# Mutating an antibody against a Roseibium DUF4087 protein

The target was the DUF4087 domain-containing protein from Roseibium: MDGNWKIFRAAGLSVFLTGALGSGWAAAAETRCGWIQNPTPGNWWFTDADETWTIRTQGTPWEPLGMDRIGDISAGDYRKSNGNYGYGCACAEADTSIYEGEPYITAIHSFTQIPLSRCDSDPALAQ

The starting antibody Fv was: VH: EVQLVESGGGLVQPGGSLRLSCAASGFTISDYWMDWVRQAPGKGLEWVADVFAGTGNPIYNQRFKGRFTLSVDRSKNTLYLQMNSLRAEDTAVYYCARASLASGSPAYWGQGTLVTVSS VL: DIQMTQSPSSLSASVGDRVTITCKASQDIIKYLAWYQQKPGKAPKLLIYSASSLETGVPSRFSGSGSGTDFTLTISSLQPEDFATYYCQQYDDYPFTFGQGTKVEIK

In silico complex, binder last:
């Protein structure tokens, strides 16, 4: 990971270039709904209809802005897959980037854990 | 200001079809769960279908079994409900609603559009 | 389907009364329960979500409690504008379902 990835993440927003549309682009956040996955300590992924987004992996020096908004997903509607680790269903307002061909969540502006049935019932989110 | 305006209701004979529209303004529907809920005259509320309008993969109440189709036109910021093979028991006010990001349950509702199915 | 049963079906109350409405789910819905208010000729209005969270702009005299299968909506001091029909709704599992409603009438 190059030492400028946090700066690239913030600069990747570049809202100044697109501010002509309605506030959707200017907000830099898209609402994405899908699986919030924490299968092992320090490793977090978000899988929506478009991609499996990396939130954070163990051993890297970076994490998205607002990572703490995720909270304890085991306190909501949740499936264990590895001891107390596992996954839930959520919607998040998030910024994204493709860095070196890989999809990342770069900021989390809001996070709401929702019932598993919303993800289970969506054919675009088939596991 | 968040607004939802339903249209397309009216009088239709049994077996007929109608397409309801829900025009949204003040927000981008592709960021939200959008719902159709109906209420027969003098009766309670009944959930019909919803969709996360960003992906457009609807989930239906099975009691309407293939007769109703929910769709999204993101370019027009509009939700649709196509109703086919209508029956007298489908007579109701049909509401469009947007779920709150915080709650995930319908928070903002339109005024509704009346569908009357009668000979 | 998850059945939602409200009690009572109707009640009469005076301005200033404390009103309690209950809602029972046929299976565990965790906290995915909403309360709506509806006045004649109007769309429903969300009051409470996640069993106990007050929707923005809703007066603090409204409160919700419960989890699992048993839920309560409380109006601590009934106001003239609170005479309406109240519905609970579960959104834990599809199809989403409403209670049959509780009509709150002036005594």
């Amino acid at each position: 990971m190059d030492g400028n990835w946090k700066i690239f993440r913030a600069a990747g927003l570049s809202v100044f270039l697109t501010g002509a549309l309605g506030s959707g682009w200017a907000a830099a956040a898209e609402t994405r709904c899908g699986w919030i996955q924490n299968p092992t300590p320090g490793n977090w992924w978000f899988t929506d209809a478009d991609e499996t987004w990396t939130i954070r992996t163990q051993g890297t020096p970076w994490e998205p802005l607002g990572m703490d908004r995720i909270g304890d997903i085991s306190a909501g509607d949740y499936r264990k897959s590895n001891g107390n680790y596992g996954y839930g269903c959520a919607c998040a307002e998030a910024d994204t980037s493709i860095y070196e061909g890989e999809p990342y969540i770069t900021a989390i502006h809001s996070f709401t854990q929702i019932p598993l049935s919303r993800c289970d019932s969506d054919p675009a989110l088939a596991q | 200001e968040v607004q939802l305006v339903e249209s397309g209701g009216g009088l239709v004979q049994p077996g007929g079809s109608l397409r309801l529209s829900c025009a949204a303004s003040g927000f981008t529907i592709s960021d939200y769960w959008m719902d159709w809920v109906r209420q027969a005259p003098g009766k309670g509320l009944e959930w019909v279908a919803d969709v996360f309008a960003g992906t457009g993969n609807p989930i239906y109440n099975q009691r309407f079994k293939g007769r109703f189709t929910l769709s999204v036109d993101r370019s027009k910021n509009t939700l649709y409900l196509q109703m086919n093979s209508l029956r007298a028991e489908d007579t109701a006010v049909y509401y469009c609603a947007r779920a709150s990001l915080a709650s995930g349950s319908p928070a903002y509702w339109g005024q509704g559009t009346l569908v009357t199915v009668s000979s | 389907d998850i059945q939602m049963t409200q009690s009572p079906s109707s009640l009469s109350a005076s301005v200033g009364d404390r009103v309690t409405i209950t809602c029972k789910a046929s299976q565990d819905i965790i906290k995915y329960l909403a309360w709506y208010q509806q006045k004649p000729g109007k769309a429903p209005k969300l009051l409470i979500y996640s069993a106990s969270s007050l929707e923005t702009g809703v007066p603090s005299r409204f409160s919700g409690s419960g989890s699992g299968t048993d839920f309560t909506l409380t109006i601590s001091s009934l106001q003239p504008e609170d005479f309406a029909t109240y519905y609970c709704q579960q959104y834990d599992d599809y199809p989403f379902t409403f209670g049959q409603g509780t009509k709150v009438e002036i005594k």

All structures and binding outcomes here are predictions drawn from modelled interfaces, not measurements.

## The CDR loops facing target Thr112 to Arg118

The first mutant changed H:Gly104 to Leu and was predicted to be tolerated, leaving the starting design as the parent, the best so far. (H: and L: mark the antibody's heavy and light chains, target residues have no prefix, and each chain is numbered sequentially.) In CDR-H3, glycine had made a backbone hydrogen bond to Arg118. Leucine kept it and added packing on Thr112 and Ile114, while H:Leu101 reached Thr31, all without evident benefit.

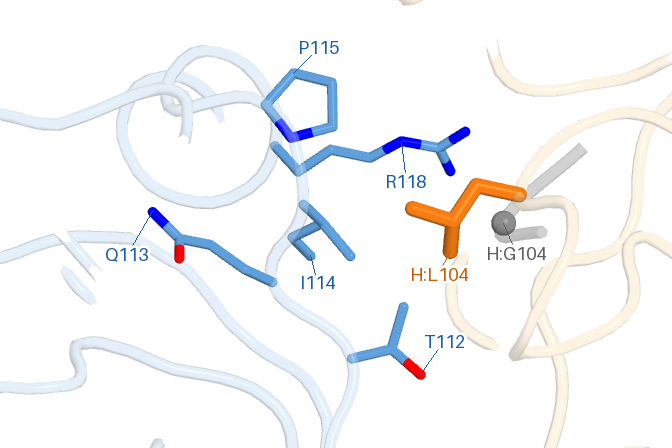
H:Gly104 to Leu near Thr112, Ile114 and Arg118, with the old residue in gray, the new side chain in orange and target residues in blue. Only one of the repeated predictions is pictured each time, with dashes for its possible hydrogen bonds; the text goes by what most predictions agree on, which may be fewer bonds.

Combining H:Leu101 to Val, L:Tyr32 to Ser and L:Asp92 to Leu was predicted to be severely damaging. In the parent, H:Leu101 had touched Glu93, L:Tyr32 had covered Asp77, Ile114 and Pro115, and L:Asp92 had sat near Asp77. The mutant could not be placed reliably and was dropped. Shrinking two packing side chains may have removed support, but no single mutation could be blamed.

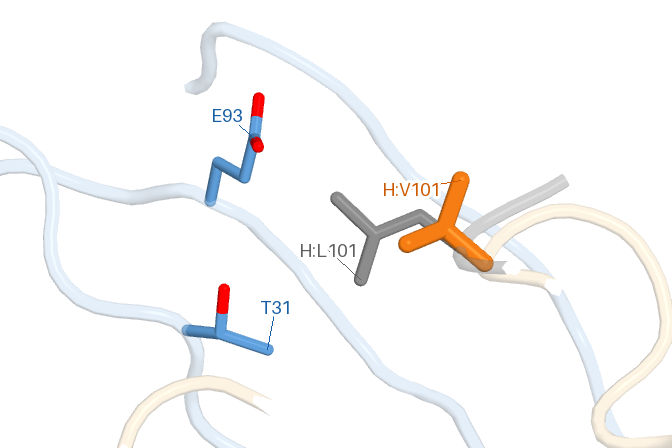
H:Leu101 to Val, overlaid on the parent's pose beside Thr31 and Glu93.

## CDR-H1 and the target's strands

With H:Asp31 to Gln, the modelled interaction stayed about as strong, and the parent was retained. Aspartate had rested against Thr31. The longer glutamine also reached Glu30 and hydrogen-bonded to both the backbone and side chain of Thr31. However, H:Asn57 lost its hydrogen bond to Asp122, which may have offset those gains.

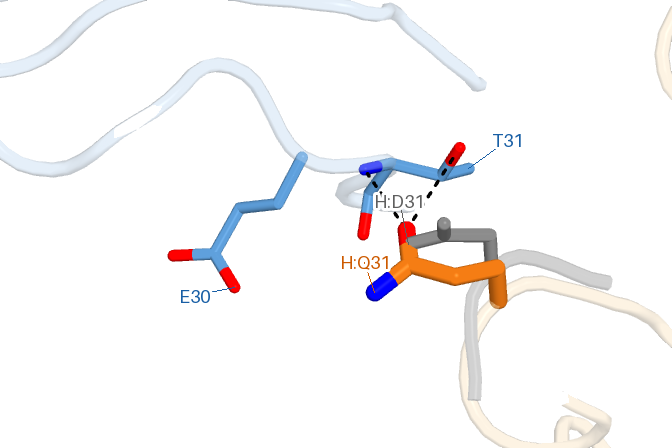
H:Asp31 to Gln beside Glu30 and Thr31.

H:Trp33 to Tyr was predicted to improve binding, and this mutant became the parent. Tryptophan had packed only on Arg118, whereas tyrosine also met Cys33, Cys91 and Ile114. The smaller ring probably fitted more closely against this nonpolar patch while still offering the arginine an aromatic face.

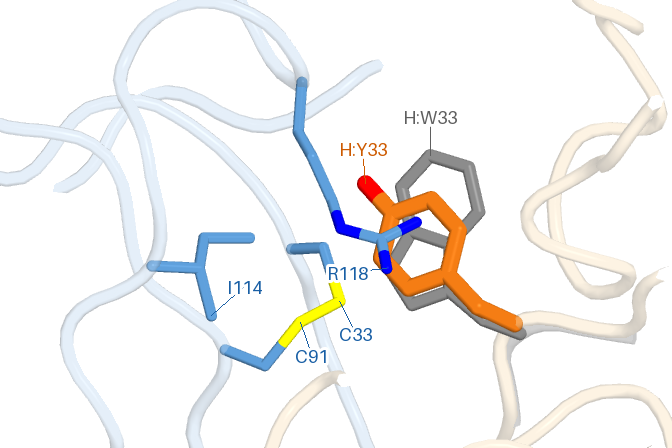
H:Trp33 to Tyr among Cys33, Cys91, Ile114 and Arg118.

The next mutant carried H:Tyr33 to Phe, H:Ala102 to Tyr and L:Tyr32 to Ile, and its modelled interaction got far weaker. It removed the hydroxyl from the ring beside Arg118 and added bulk where alanine had only grazed Thr112. It also replaced the CDR-L1 tyrosine, which by now hydrogen-bonded to the Asp77 backbone. No dependable pose emerged, the effects could not be separated, and the parent stayed.

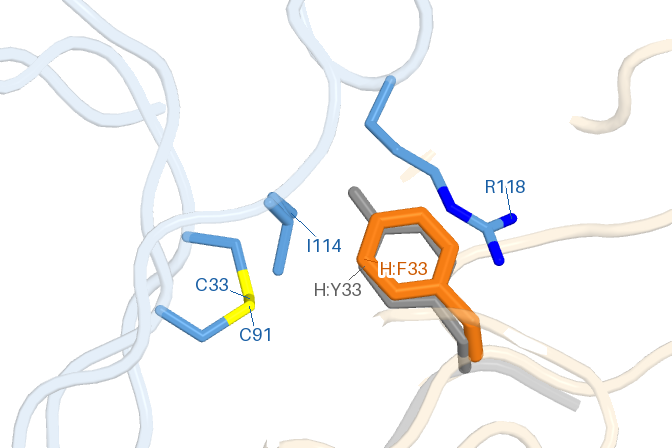
H:Tyr33 to Phe with Cys33, Cys91, Ile114 and Arg118.

## Around target Ser121, Thr112 and Arg118

Together, H:Ile59 to Tyr and H:Leu101 to Phe were predicted to impair binding, so neither was kept. Tyrosine lay on Ser121 as isoleucine had. Phenylalanine preserved leucine's backbone hydrogen bond to Thr112 and spread across Thr31, Cys91, Ala92, Glu93 and Ser110. These contacts did not explain the decline: touching more of the target need not mean fitting it better.

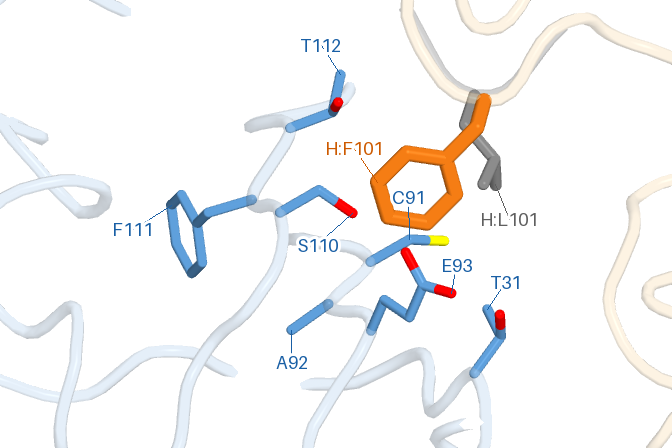
H:Leu101 to Phe near Thr31, Cys91, Glu93 and Thr112.

Pairing L:Tyr32 to Leu with L:Phe96 to Asp was predicted to be very damaging, and the pair was discarded. The parent's tyrosine had bonded to the Asp77 backbone and covered Ile114 and Pro115, while its phenylalanine had lain against Arg118. Aspartate can pair with arginine, but burying a charge in place of a ring can be costly. With two mutations and an uncertain pose, that explanation remained tentative.

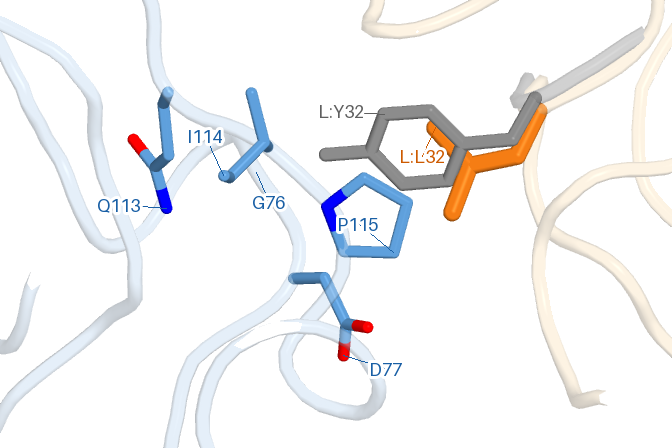
L:Tyr32 to Leu, superimposed on the parent's pose near Asp77, Ile114 and Pro115.

## The target loops at Asp122 and Asp77

After H:Asn57 to Leu and H:Gly104 to Glu, the modelled interaction got stronger, and both entered the parent. In CDR-H2, asparagine had hydrogen-bonded to Asp122 and touched Pro123. Leucine bonded to Asp122 through its backbone and covered both Pro123 and Ala124, a plausible nonpolar match. Glutamate kept the backbone bond to Arg118 and reached Ile114. Elsewhere, H:Ile59 gained contact with Asp122, H:Tyr33 left Cys91, and L:Tyr32 lost its bond to Asp77.

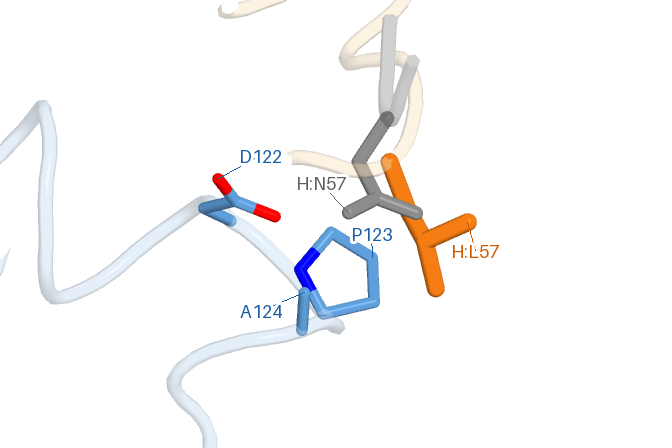
H:Asn57 to Leu beside Asp122, Pro123 and Ala124.

A mutant with H:Ala102 to Pro, L:Asp92 to Tyr and L:Asp93 to Asn was predicted to be advantageous and took over as parent. In CDR-L3, L:Asp92 had held a negative charge near Asp77. Tyrosine packed on that residue instead and retained the backbone bond to Ser117. Before and after, H:102 only brushed Thr112, and L:93 only brushed Ser117. Relief of charge repulsion was a likely contributor, although proline may also have stiffened CDR-H3 and none of the three mutations was tested alone.

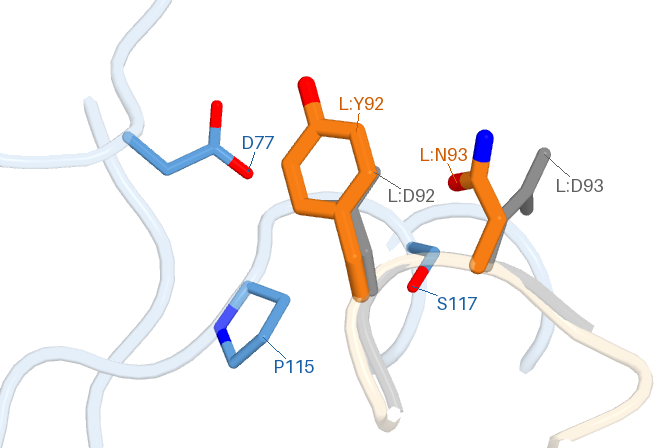
L:Asp92 to Tyr and L:Asp93 to Asn near Asp77, Pro115 and Ser117.

Reverting H:Leu57 to Asn was predicted to impair binding, so leucine stayed. Asparagine touched and hydrogen-bonded to Asp122 but gave up Pro123 and Ala124, and H:Ile59 lost its Asp122 contact. This single mutation isolated leucine's contribution and suggested that nonpolar coverage suited this loop better than an amide did.

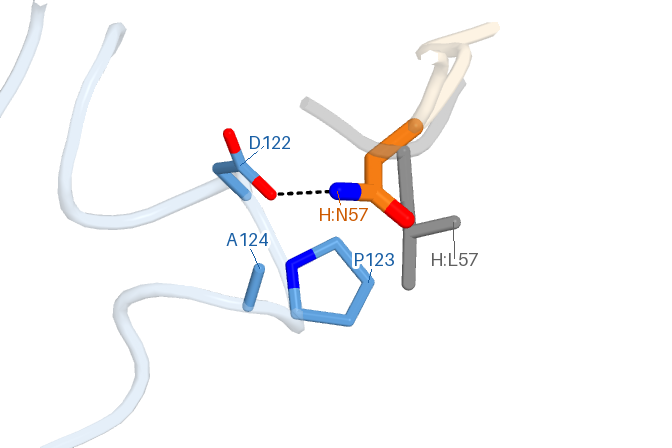
H:Leu57 to Asn beside Asp122, Pro123 and Ala124.

When H:Leu57 to Asn came with H:Ala99 to Gly and L:Tyr32 to Trp, the modelled interaction got much weaker, and the parent was unchanged. H:Ala99 had made no consistent target contact, while L:Tyr32 had rested on Asp77 and Pro115. Beyond the cost of the reversion, glycine may have loosened CDR-H3 or tryptophan may have crowded its site, but there was no trustworthy pose to check.

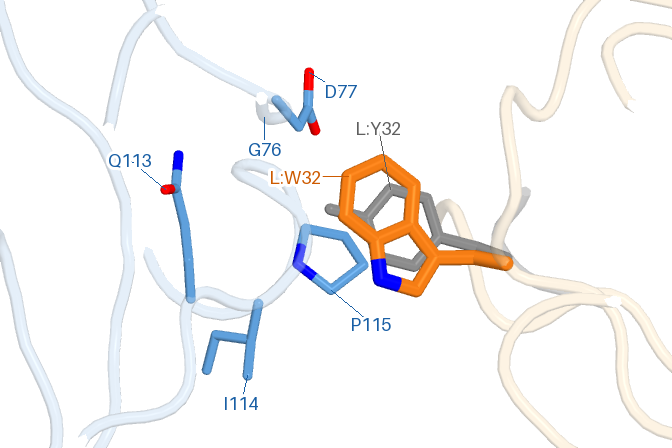
L:Tyr32 to Trp, laid onto the parent's pose near Gly76, Asp77 and Pro115.

## CDR-H2 opposite target Thr31 and Arg118

H:Phe52 to Tyr was predicted to be damaging and was not adopted. Phenylalanine had packed on Thr31 and Cys33. Tyrosine kept Cys33 but traded the Thr31 packing for a hydrogen bond to that residue's backbone. H:Asp31 lost the bond it had by then formed to the same backbone, while H:Thr55 gained contact with Ala49. The hydroxyl may simply have displaced an existing partner at the expense of packing.

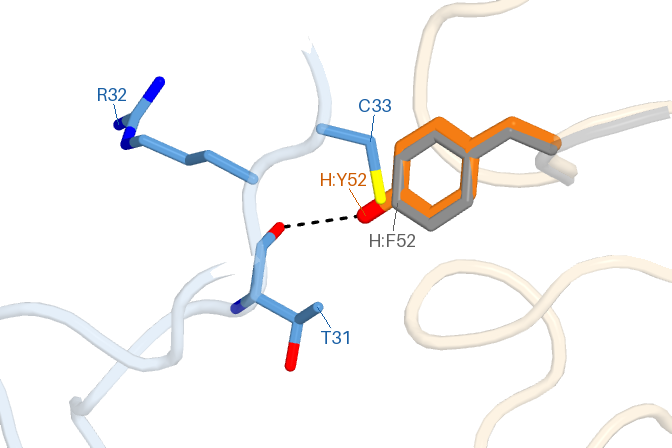
H:Phe52 to Tyr alongside Thr31, Arg32 and Cys33.

Changing H:Asp50 to Gly made the modelled interaction far weaker, and aspartate remained in the parent. In the mutant, its salt bridge with Arg118 vanished, and glycine made no lasting contact in return. H:Asp31 lost its bond to Thr31, H:Phe52 its packing there, and H:Ile59 its contact with Asp122. A bond from L:Tyr32 to the Asp77 backbone and packing of L:Tyr91 on Pro115 did not compensate. The salt bridge probably helped position the surrounding heavy-chain loops.

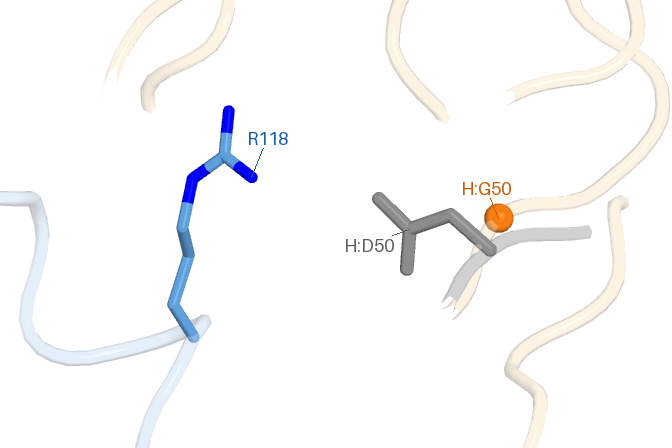
H:Asp50 to Gly opposite Arg118.

## Both chains around target Ile114 and Pro115

H:Leu57 to Asn, H:Leu101 to Ala and L:Tyr32 to Trp were jointly predicted to impair binding greatly, and none was carried forward. Alanine could in principle keep the backbone bond from H:Leu101 to Thr112, but the complex could not be modelled with confidence. The other two mutations, facing Pro123 and Pro115 respectively, had already appeared together with a similar result, which cast suspicion on them without clearing alanine.

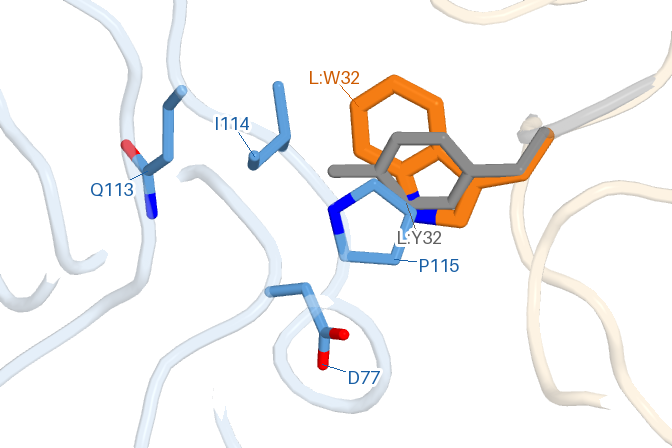
L:Tyr32 to Trp, overlaid on the parent's pose beside Asp77, Ile114 and Pro115.

For H:Glu104 to Tyr with L:Tyr32 to Thr, the modelled interaction got much weaker, and the parent stood. Glutamate had lain against Ile114, and L:Tyr32 against Asp77 and Pro115. The mutant's placement was unresolved. Threonine may have been too short to span its site, or a ring at H:104 may not have fitted where leucine and glutamate had.

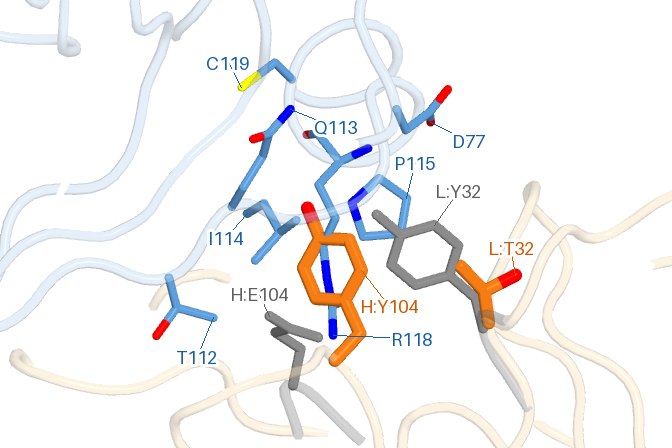
H:Glu104 to Tyr and L:Tyr32 to Thr, superimposed on the parent's pose near Asp77, Ile114, Pro115 and Arg118.

H:Tyr33 to Arg was predicted to be highly damaging and was set aside. Tyrosine had packed on Ile114 and Arg118. The mutant gave no reliable pose, but a positive charge here would plausibly repel Arg118 and suit the nonpolar isoleucine poorly.

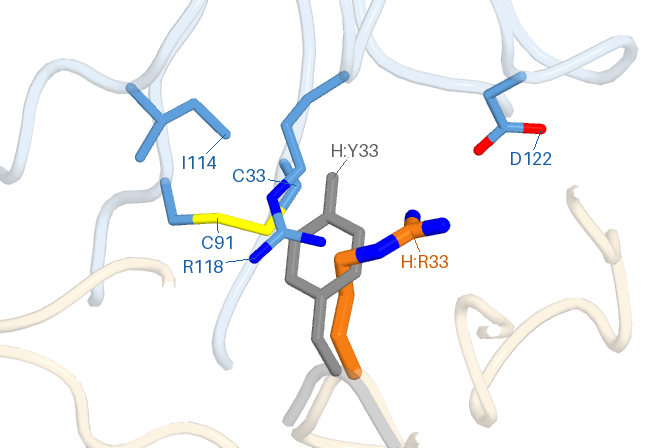
H:Tyr33 to Arg, laid onto the parent's pose among Cys33, Ile114 and Arg118.

## The whole interface

The best design carried H:Trp33 to Tyr, H:Asn57 to Leu, H:Ala102 to Pro, H:Gly104 to Glu, L:Asp92 to Tyr and L:Asp93 to Asn. Its modelled interaction was far stronger than the starting design's, and its interface was predicted with moderate confidence.

Its sequence was: VH: EVQLVESGGGLVQPGGSLRLSCAASGFTISDYYMDWVRQAPGKGLEWVADVFAGTGLPIYNQRFKGRFTLSVDRSKNTLYLQMNSLRAEDTAVYYCARASLPSESPAYWGQGTLVTVSS VL: DIQMTQSPSSLSASVGDRVTITCKASQDIIKYLAWYQQKPGKAPKLLIYSASSLETGVPSRFSGSGSGTDFTLTISSLQPEDFATYYCQQYYNYPFTFGQGTKVEIK

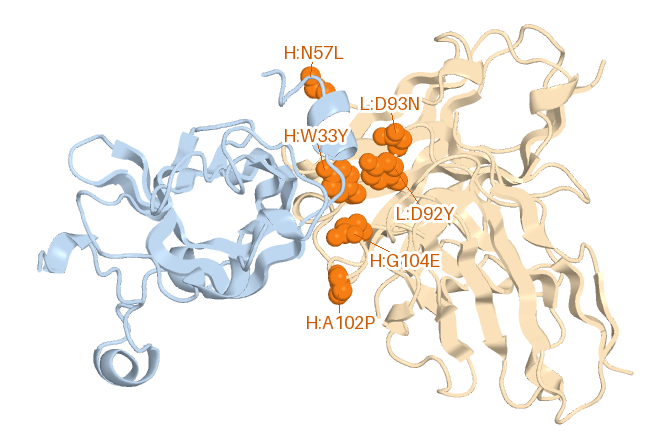
The final complex, with the target in pale blue, the antibody in pale orange and side chains that differ from the start as orange spheres.

The predictions favored an interface built around the helical residue Arg118, with a salt bridge from H:Asp50 and aromatic packing from H:Tyr33, L:Tyr94 and L:Phe96. They preferred nonpolar side chains nearby: H:Phe52 on Thr31 and Cys33, and H:Leu57 on Pro123 and Ala124. Beside Asp77, they favored a neutral ring over an acid at L:92, though only within a combination. H:101 and H:104 supplied backbone hydrogen bonds, and extra bulk there offered no demonstrated benefit alone.

The predictions argued against removing the acid at H:50, placing arginine at H:33, adding a hydroxyl at H:52 or restoring asparagine at H:57. They also favored keeping L:Tyr32 against Asp77 and Pro115: every mutant that replaced it was predicted to bind far more weakly, although each carried other mutations too.